# Fitting a nanobody to an FKBP-type isomerase

The target is the probable FKBP-type 16 kDa peptidyl-prolyl cis-trans isomerase of Pseudomonas fluorescens: MTDQVLAEQRIGQNTEVTLHFALRLENGDTVDSTFDKAPATFKVGDGNLLPGFEAALFGFKAGDKRTLQILPENAFGQPNPQNVQIIPRSQFQNMDLSEGLLVIFNDAANTELPGVVKAFDDAQVTIDFNHPLAGKTLTFDVEIIDVKAL

The starting binder is a 123-residue nanobody: EVQLVESGGGVVQPGRSLRLSCAASGFIISYSTMHWVRQAPGKGLEWIGNINLIGLTSYNPSLKSLVTISRDDSTNTLYLQMNSLRAEDTAIYYCARGLVSPGGEPLEERDYWGKGTLVTVSS

Structure prediction before any mutation:
Amino acid sequence: MTDQVLAEQRIGQNTEVTLHFALRLENGDTVDSTFDKAPATFKVGDGNLLPGFEAALFGFKAGDKRTLQILPENAFGQPNPQNVQIIPRSQFQNMDLSEGLLVIFNDAANTELPGVVKAFDDAQVTIDFNHPLAGKTLTFDVEIIDVKAL
Amino acid sequence: EVQLVESGGGVVQPGRSLRLSCAASGFIISYSTMHWVRQAPGKGLEWIGNINLIGLTSYNPSLKSLVTISRDDSTNTLYLQMNSLRAEDTAIYYCARGLVSPGGEPLEERDYWGKGTLVTVSS
């Protein structure tokens, strides 16, 4: 008996994890999910998975099903006020503005910078260039399929 | 103005490793799911895998042990690491944003594809 103790591998350093997940907003809207398609995978410490999500999975094992709340500081961060810009209304000629409108800007390198209209008047438009999920608490539903020692 | 430019292809010997790059411009790759797809001579498109906005990856089961997808958000670049290359890995390799056949993993309305980079595995 004691000579063949089968240890269940738990998520930690030097493990590879296969899982199904759903990432949801607090209102229940799904941002991304694998439950109807191929599962996702990551190696702990490879730098791909955001650290807050990786840390939230430590200690789980194959077969575990969990619903996790990931606060902004462990997800996409808090909005940075420096990413809110006031831009002259004249740069929006021929555009019907509304709060929540997504507008695409190009920087000097022609990289598209998406921004959201937060406010506007006849002279100025306030654009928020923060990540759309900044400041959001996310629900991370997981079903751990496999955990393999590396 | 969305552009995806693959690089790193070429002729390699069987058993070697190769890393492909996909430089993205005109959008921020962390706002969507990014895919690698390949097309071997005389074959249809084959989905390799993807990486989503939080950095989770999914792979074609037949390729999972041979490939690794990663990205560097600071350089807006997607990578495909391929190991133990075989002659059957000879293909044009594409990166893509949006819906990708086969598999249809993302729900985005538009596909953007790179021009591809040729990998030839030959002794």
């Amino acid at each position: 008996m004691t000579d063949q103790v089968l240890a269940e591998q738990r998520i930690g350093q030097n493990t590879e994890v296969t899982l199904h997940f759903a990432l949801r907003l607090e209102n229940g809207d799904t941002v991304d999910s694998t439950f109807d398609k191929a599962p996702a995978t990551f190696k702990v410490g490879d730098g791909n998975l955001l650290p807050g999500f990786e840390a939230a999975l430590f200690g789980f094992k194959a077969g575990d099903k969990r619903t996790l709340q990931i606060l902004p500081e462990n997800a996409f961060g808090q909005p940075n006020p420096q990413n809110v810009q006031i831009i002259p209304r004249s740069q929006f000629q021929n555009m019907d503005l509304s709060e929540g409108l997504l507008v695409i800007f190009n920087d000097a390198a022609n990289t598209e910078l998406p921004g959201v209209v937060k406010a506007f008047d006849d002279a100025q438009v306030t654009i928020d260039f923060n990540h759309p999920l900044a400041g959001k608490t996310l629900t991370f539903d997981v079903e751990i399929i496999d955990v393999k020692a590396l | 103005e969305v552009q995806l430019v693959e690089s790193g292809g070429g002729v390699v010997q069987p058993g070697r490793s190769l890393r492909l790059s996909c430089a993205a411009s005109g959008f921020i790759i962390s706002y969507s799911t990014m895919h690698w797809v390949r097309q071997a001579p005389g074959k249809g498109l084959e989905w390799i895998g993807n990486i989503n906005l939080i950095g989770l990856t999914s792979y074609n089961p037949s390729l999972k042990s041979l490939v690794t997808i990663s990205r560097d958000d600071s350089t807006n670049t997607l990578y495909l690491q391929m190991n133990s290359l075989r002659a059957e890995d000879t293909a044009i390799y594409y990166c893509a944003r949006g819906l990708v056949s086969p598999g249809g993993e993302p729900l985005e309305e538009r596909d953007y594809w790179g021009k591809g980079t040729l990998v030839t595995v030959s002794s």

At the site, the binder's CDR2 loop sets Ile54 and Leu56 against a hydrophobic patch that includes target Phe21, Leu49 and Phe140, while binder Thr57 pairs backbones with target Thr41. CDR1 touches target Pro114, His131 and Pro132.

Every structure and outcome here is computed, not measured in a lab. Numbering is sequential along each chain, not an antibody scheme, and each design makes its replacements in the current lead, the best binder so far.

## CDR1 and CDR3

Does I28T+T33N+V100L+E105R make a better or a worse binder? Binder Ile28 rests on target Pro114 and binder Thr33 grazes target Asp32, while binder Val100 and Glu105 have no steady partner.

Prediction: a better binder, and the new lead. Binder Thr28 loses its contact, but Leu100 meets target Leu102. Binder Arg105 forms a salt bridge with target Asp29, hydrogen-bonds to the backbone of target Thr30 and touches target Val31. Binder Val2, Gly26 and Arg97 also engage target Glu112. Added packing and charge pairing may help, though no single replacement can take the credit.

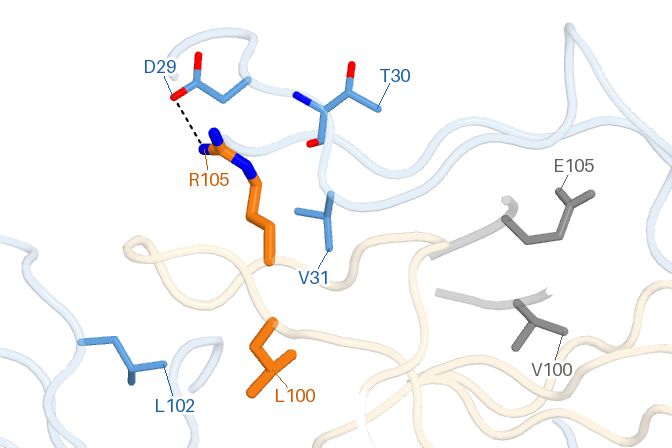
E105R and V100L near target Asp29, Thr30, Val31 and Leu102, with the old binder overlaid on the new pose (old side chains gray, new orange, target blue). Each close-up shows one of several predicted models, with close polar atoms joined by dashes; the text goes by what most predictions agree on, which may be fewer bonds.

Is Y31F+G103S+P106L+L107T stronger, weaker or unchanged? Binder Tyr31 lies against target Pro114, His131 and Pro132, and binder Pro106 against target Val31. Binder Gly103 and Leu107 make little or no contact.

Prediction: weaker. Of those three partners, binder Phe31 keeps only target His131, and two polar links to target Glu112 disappear. Either loss could contribute.

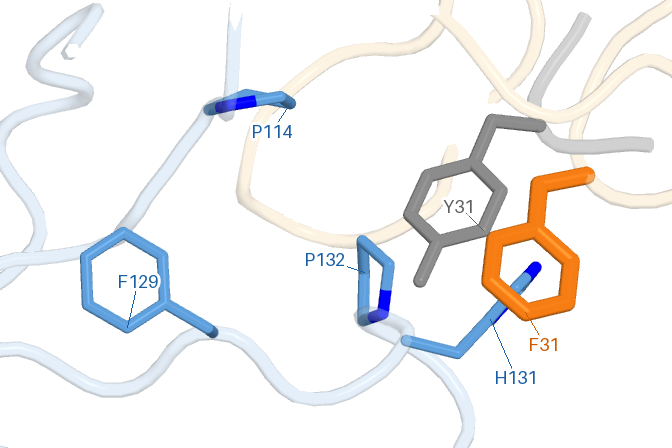
Y31F beside target Pro114, Phe129, His131 and Pro132.

Would P106L alone, replacing the proline on target Val31, strengthen binding?

Prediction: no, it weakens slightly. Unlike proline, leucine has a backbone NH, and binder Leu106 gains a backbone hydrogen bond with target Val31 while touching target Asp32. Lost contacts from binder Val2, Gly26 and Tyr31 may outweigh that gain.

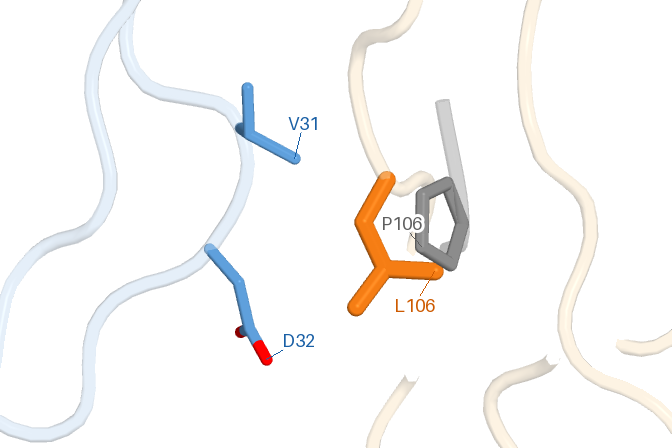
P106L beside target Val31 and Asp32.

## The hydrophobic patch and its rim

Does binding drop with I54F? Binder Ile54 nestles among target Leu49, Leu50, Phe53, Phe76 and Phe140.

Prediction: yes, sharply. No reliable bound arrangement emerges. Phenylalanine is hydrophobic too, so its larger, rigid shape is the likely problem.

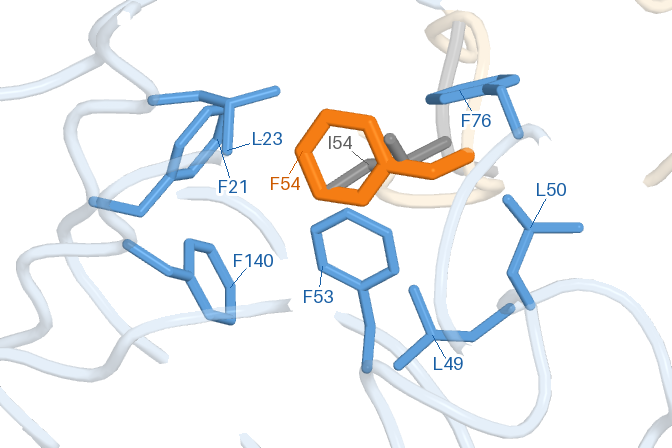
I54F among target Phe21, Leu23, Leu49, Leu50, Phe53, Phe76 and Phe140.

Is the L56Y design better than the current lead? Binder Leu56 contacts target Phe21, Ala40, Phe42, Leu49 and Phe140.

Prediction: no, it is far poorer. The binder cannot be placed with confidence, perhaps because this greasy spot cannot accommodate a bulky ring with a polar hydroxyl.

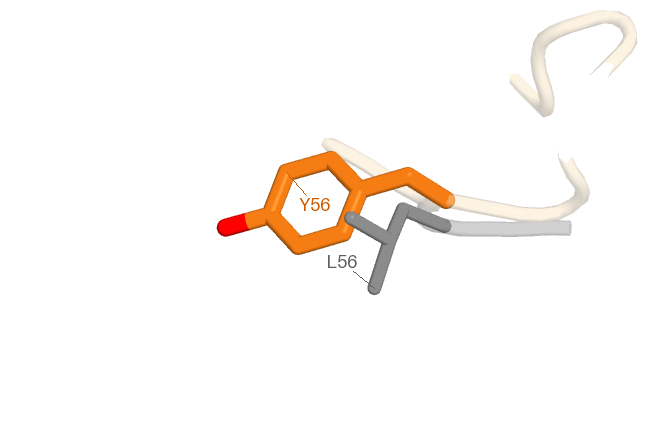
L56Y, with the old binder overlaid on the new pose.

Does the reversal R105E make the binder better or worse? Binder Arg105 engages target Asp29, Thr30 and Val31.

Prediction: neither, it stays comparable. The salt bridge gives way to two neighboring negative charges, so this pairing apparently matters little. The lead keeps Arg105.

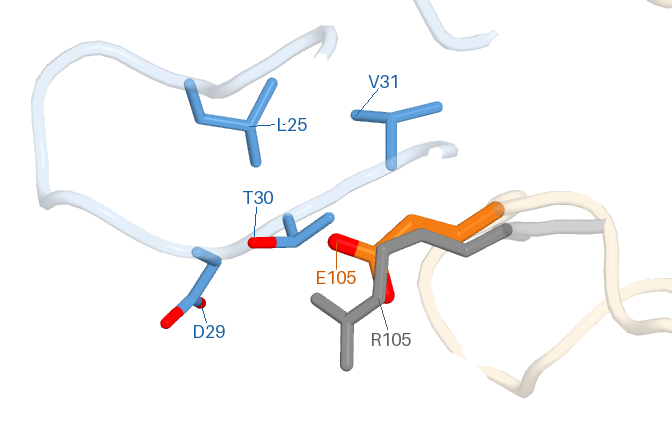
R105E near target Leu25, Asp29, Thr30 and Val31.

Where does N52Y belong: stronger, weaker or no change? Binder Asn52 hydrogen-bonds to target Asp32.

Prediction: stronger, and it becomes the current lead. Binder Tyr52 presses against target Phe21, Asp32 and Thr34, and binder Ser58 gains a hydrogen bond to the backbone of target Ala38. The ring probably extends the packed surface to the patch's rim, where polar neighbors suit a hydroxyl.

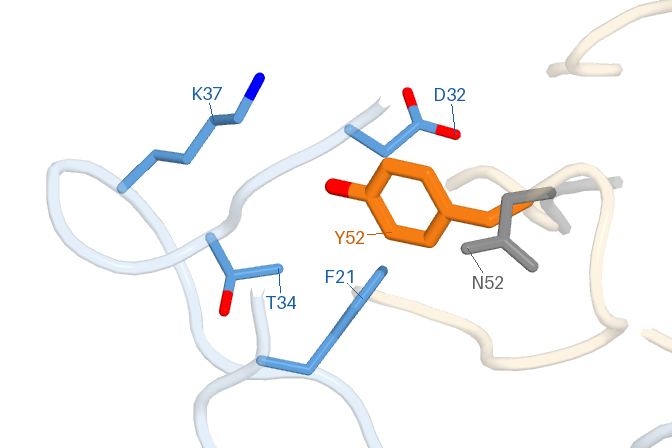
N52Y beside target Phe21, Asp32, Thr34 and Lys37.

## Around target His131, Thr41 and Asp32

If the binder carried Y31K, would it bind more strongly? Its Tyr31 still touches target Pro114, His131 and Pro132.

Prediction: no, binding stays about the same. Binder Lys31 contacts only target His131, suggesting that the proline contacts are dispensable here. The lead keeps Tyr31.

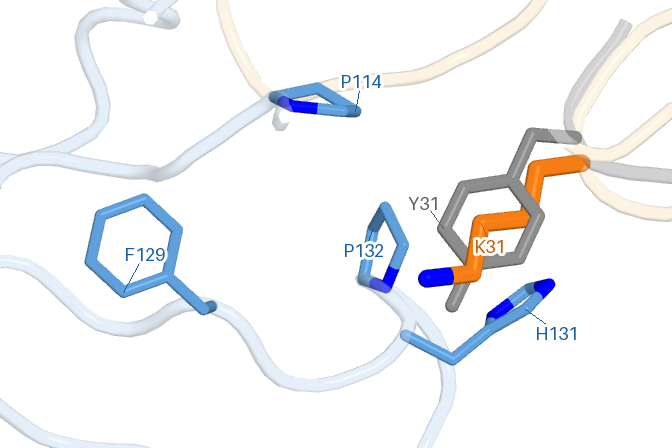
Y31K beside target Pro114, Phe129, His131 and Pro132.

Does binding drop with Y31F, which removes only that tyrosine's hydroxyl?

Prediction: no, it holds steady. The ring stays on target His131 and Pro132. Binder Glu1, Val2 and Gly26 lose contacts while Ser25 and Leu53 gain some, possibly balancing out. The lead is unchanged.

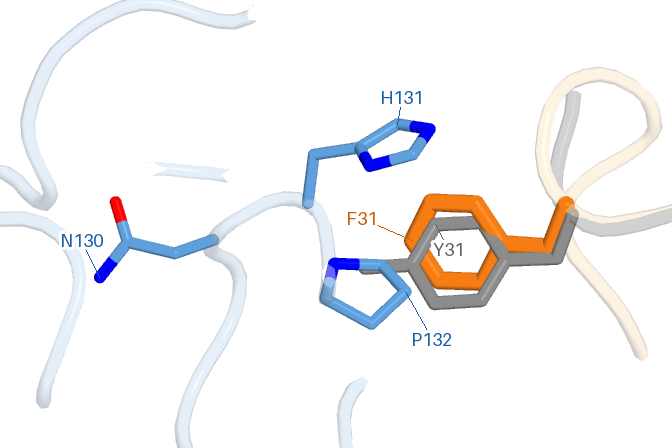
Y31F near target Asn130, His131 and Pro132, with the old binder overlaid on the new pose.

Does T57N improve on the current lead? Binder Thr57 hydrogen-bonds to the backbone of target Thr41 through both its backbone and its side chain.

Prediction: no, it is probably poorer. The backbone pairing survives, but the new side chain bonds to target Asn48 instead. Threonine's hydroxyl may be better placed to secure the pairing.

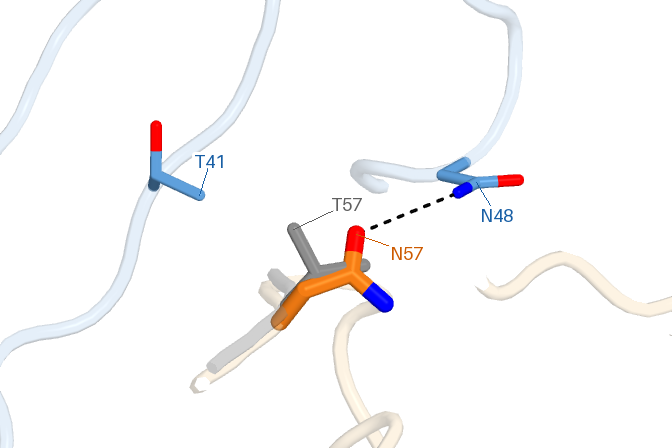
T57N beside target Thr41 and Asn48.

Is the binder better or worse with the reversal N33T? In the current lead, Asn33 hydrogen-bonds to target Asp32.

Prediction: neither. That bond goes, while binder Pro102 settles against target Gly100, Leu101 and Leu102. The bond seems either minor or compensated for, and Asn33 stays in the lead.

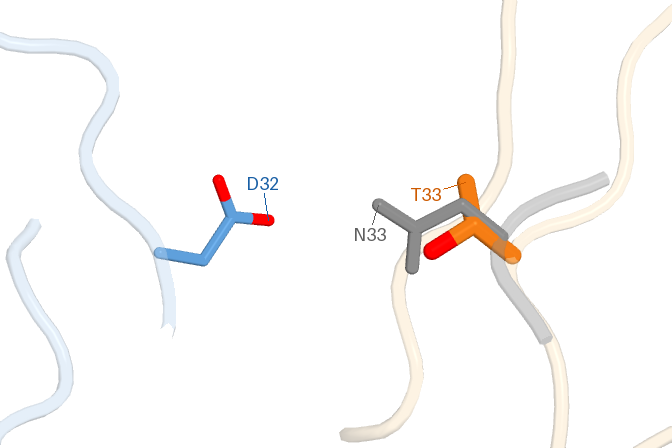
N33T beside target Asp32.

## Across the CDR loops

Is N33Y+L56M+P102Y+R105K stronger, weaker or unchanged? Binder Asn33 bonds to target Asp32, and binder Leu56 sits in the hydrophobic patch. Binder Pro102 skims target residues 100 to 102, and binder Arg105 pairs with target Asp29.

Prediction: weaker. Binder Met56 stays in the patch and Tyr102 reaches target His131, Pro132 and Leu133, but the salt bridge goes, as do contacts from binder Tyr52, Ser58 and Tyr59. CDR2 may be seated less well, though the cause cannot be isolated.

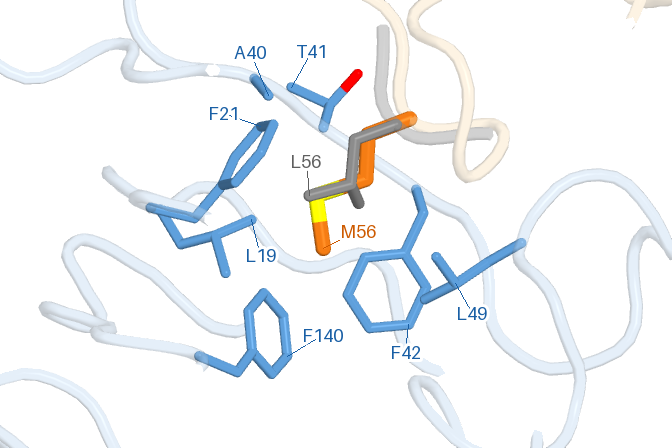
L56M among target Leu19, Phe21, Ala40, Thr41, Phe42, Leu49 and Phe140.

Would Y31F+I54Y+S58N+S101D strengthen binding? Binder Tyr31 lies by target His131, and binder Ile54 in the hydrophobic patch. Binder Ser58 bonds to the backbone of target Ala38 and Pro39, while binder Ser101 brushes target Leu102.

Prediction: no, it weakens greatly. No dependable pose is found. I54Y is a plausible suspect given the I54F result, but the other replacements may contribute.

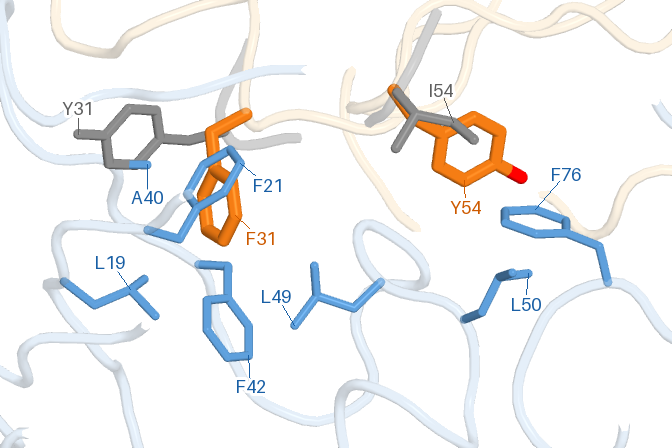
I54Y and Y31F, with the old binder overlaid on the new pose and target residues including Phe21, Leu49, Leu50 and Phe76.

Does binding drop with I51N? Binder Ile51 leans on target Asn48.

Prediction: no, it holds steady. Binder Asn51 has no lasting target contact, so that packing seems to add little. The lead keeps Ile51.

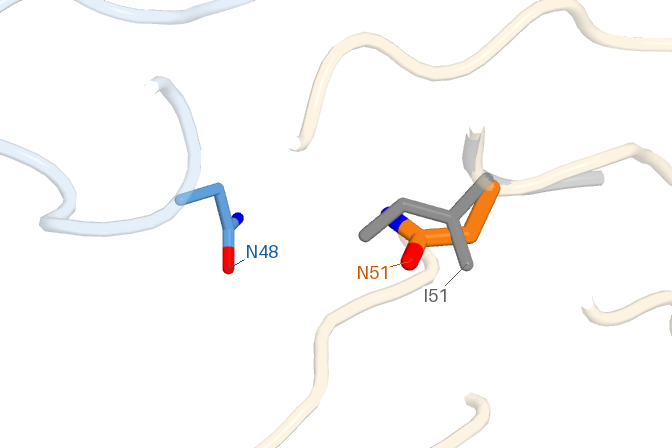
I51N beside target Asn48.

Is the P102L design better than the current lead? Binder Pro102 only grazes target Gly100, Leu101 and Leu102.

Prediction: no, they are on par. Binder Leu102 and Leu100 both reach target Pro132, but this extra packing brings no evident benefit and is not carried forward.

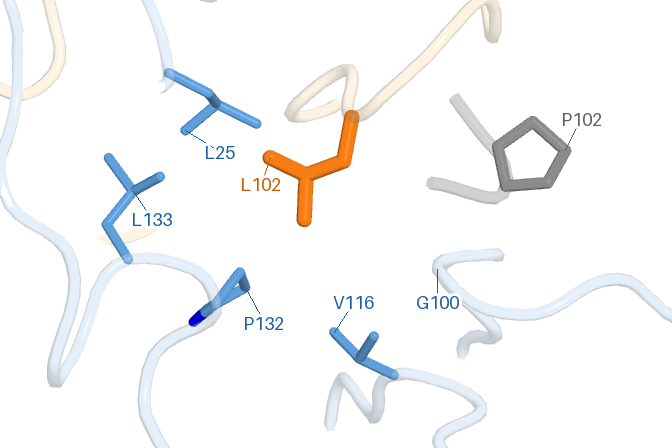
P102L near target Leu25, Gly100, Val116, Pro132 and Leu133, with the old binder overlaid on the new pose.

## The flank by target Glu112 and Pro114

Does Y31L make a better or a worse binder? It replaces the ring lying on target Pro114, His131 and Pro132.

Prediction: a far worse binder. No trustworthy pose remains. Since lysine is tolerated, losing the ring cannot be the whole explanation. Leucine's branched shape may fit poorly.

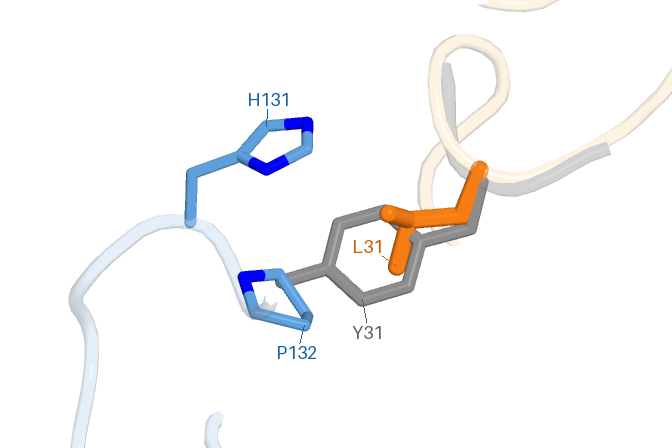
Y31L near target His131 and Pro132, with the old binder overlaid on the new pose.

Where does Y112H belong: stronger, weaker or no change? Binder Tyr112, in CDR3, makes only glancing contact with target Glu112.

Prediction: stronger, and it becomes the current lead. Binder His112 has no steady partner on the target, so the contacts do not explain the gain.

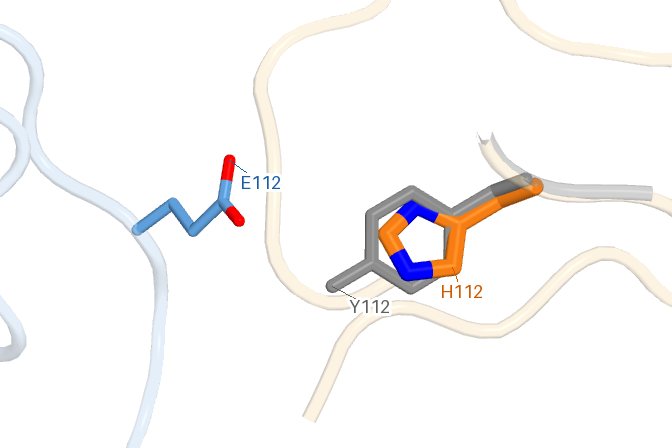
Binder Y112H near target Glu112.

Would Y31F strengthen this lead? Binder Tyr31 again rests on target Pro114, His131 and Pro132.

Prediction: no, binding weakens. Binder Phe31 keeps all those partners, but binder Arg105 loses target Thr30 and Val31, and binder Glu108 loses a salt bridge with target Lys37. The same replacement is neutral in the previous lead, so its cost may come from shifts elsewhere that depend on the surrounding sequence.

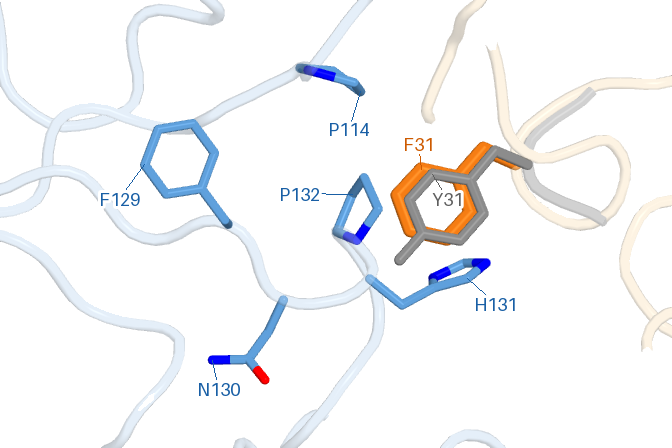
Y31F beside target Pro114, Phe129, Asn130, His131 and Pro132.

## The whole interface

The best design carries I28T+T33N+N52Y+V100L+E105R+Y112H. It is predicted to bind far better than the start, with moderate confidence in the modelled interface.

Its sequence is: EVQLVESGGGVVQPGRSLRLSCAASGFTISYSNMHWVRQAPGKGLEWIGNIYLIGLTSYNPSLKSLVTISRDDSTNTLYLQMNSLRAEDTAIYYCARGLLSPGGRPLEERDHWGKGTLVTVSS

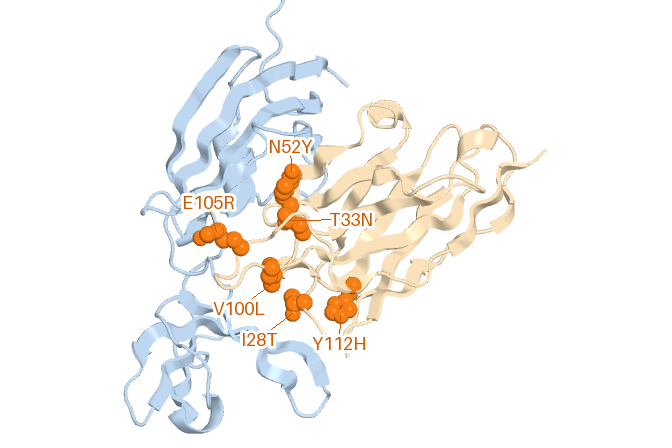
The final complex, with the target pale blue, the binder pale orange and side chains that differ from the start as orange spheres.

The predictions favor an interface carried by CDR2. Aliphatic Ile54 and Leu56 on the binder fill the target's hydrophobic patch, and aromatic Tyr52 covers its rim. Small hydroxyl side chains at binder positions 57 and 58 bond to the target's backbone. Tyrosine is the safest choice at binder position 31, and histidine is favored at 112 for reasons that remain unclear. Binder positions 33, 51, 102 and 105 each tolerate the single replacement tried.

The predictions argue against aromatic rings at binder position 54, tyrosine at 56, leucine at 31 and probably asparagine at 57. They also caution against chasing extra CDR3 contacts, which do not reliably improve modelled binding.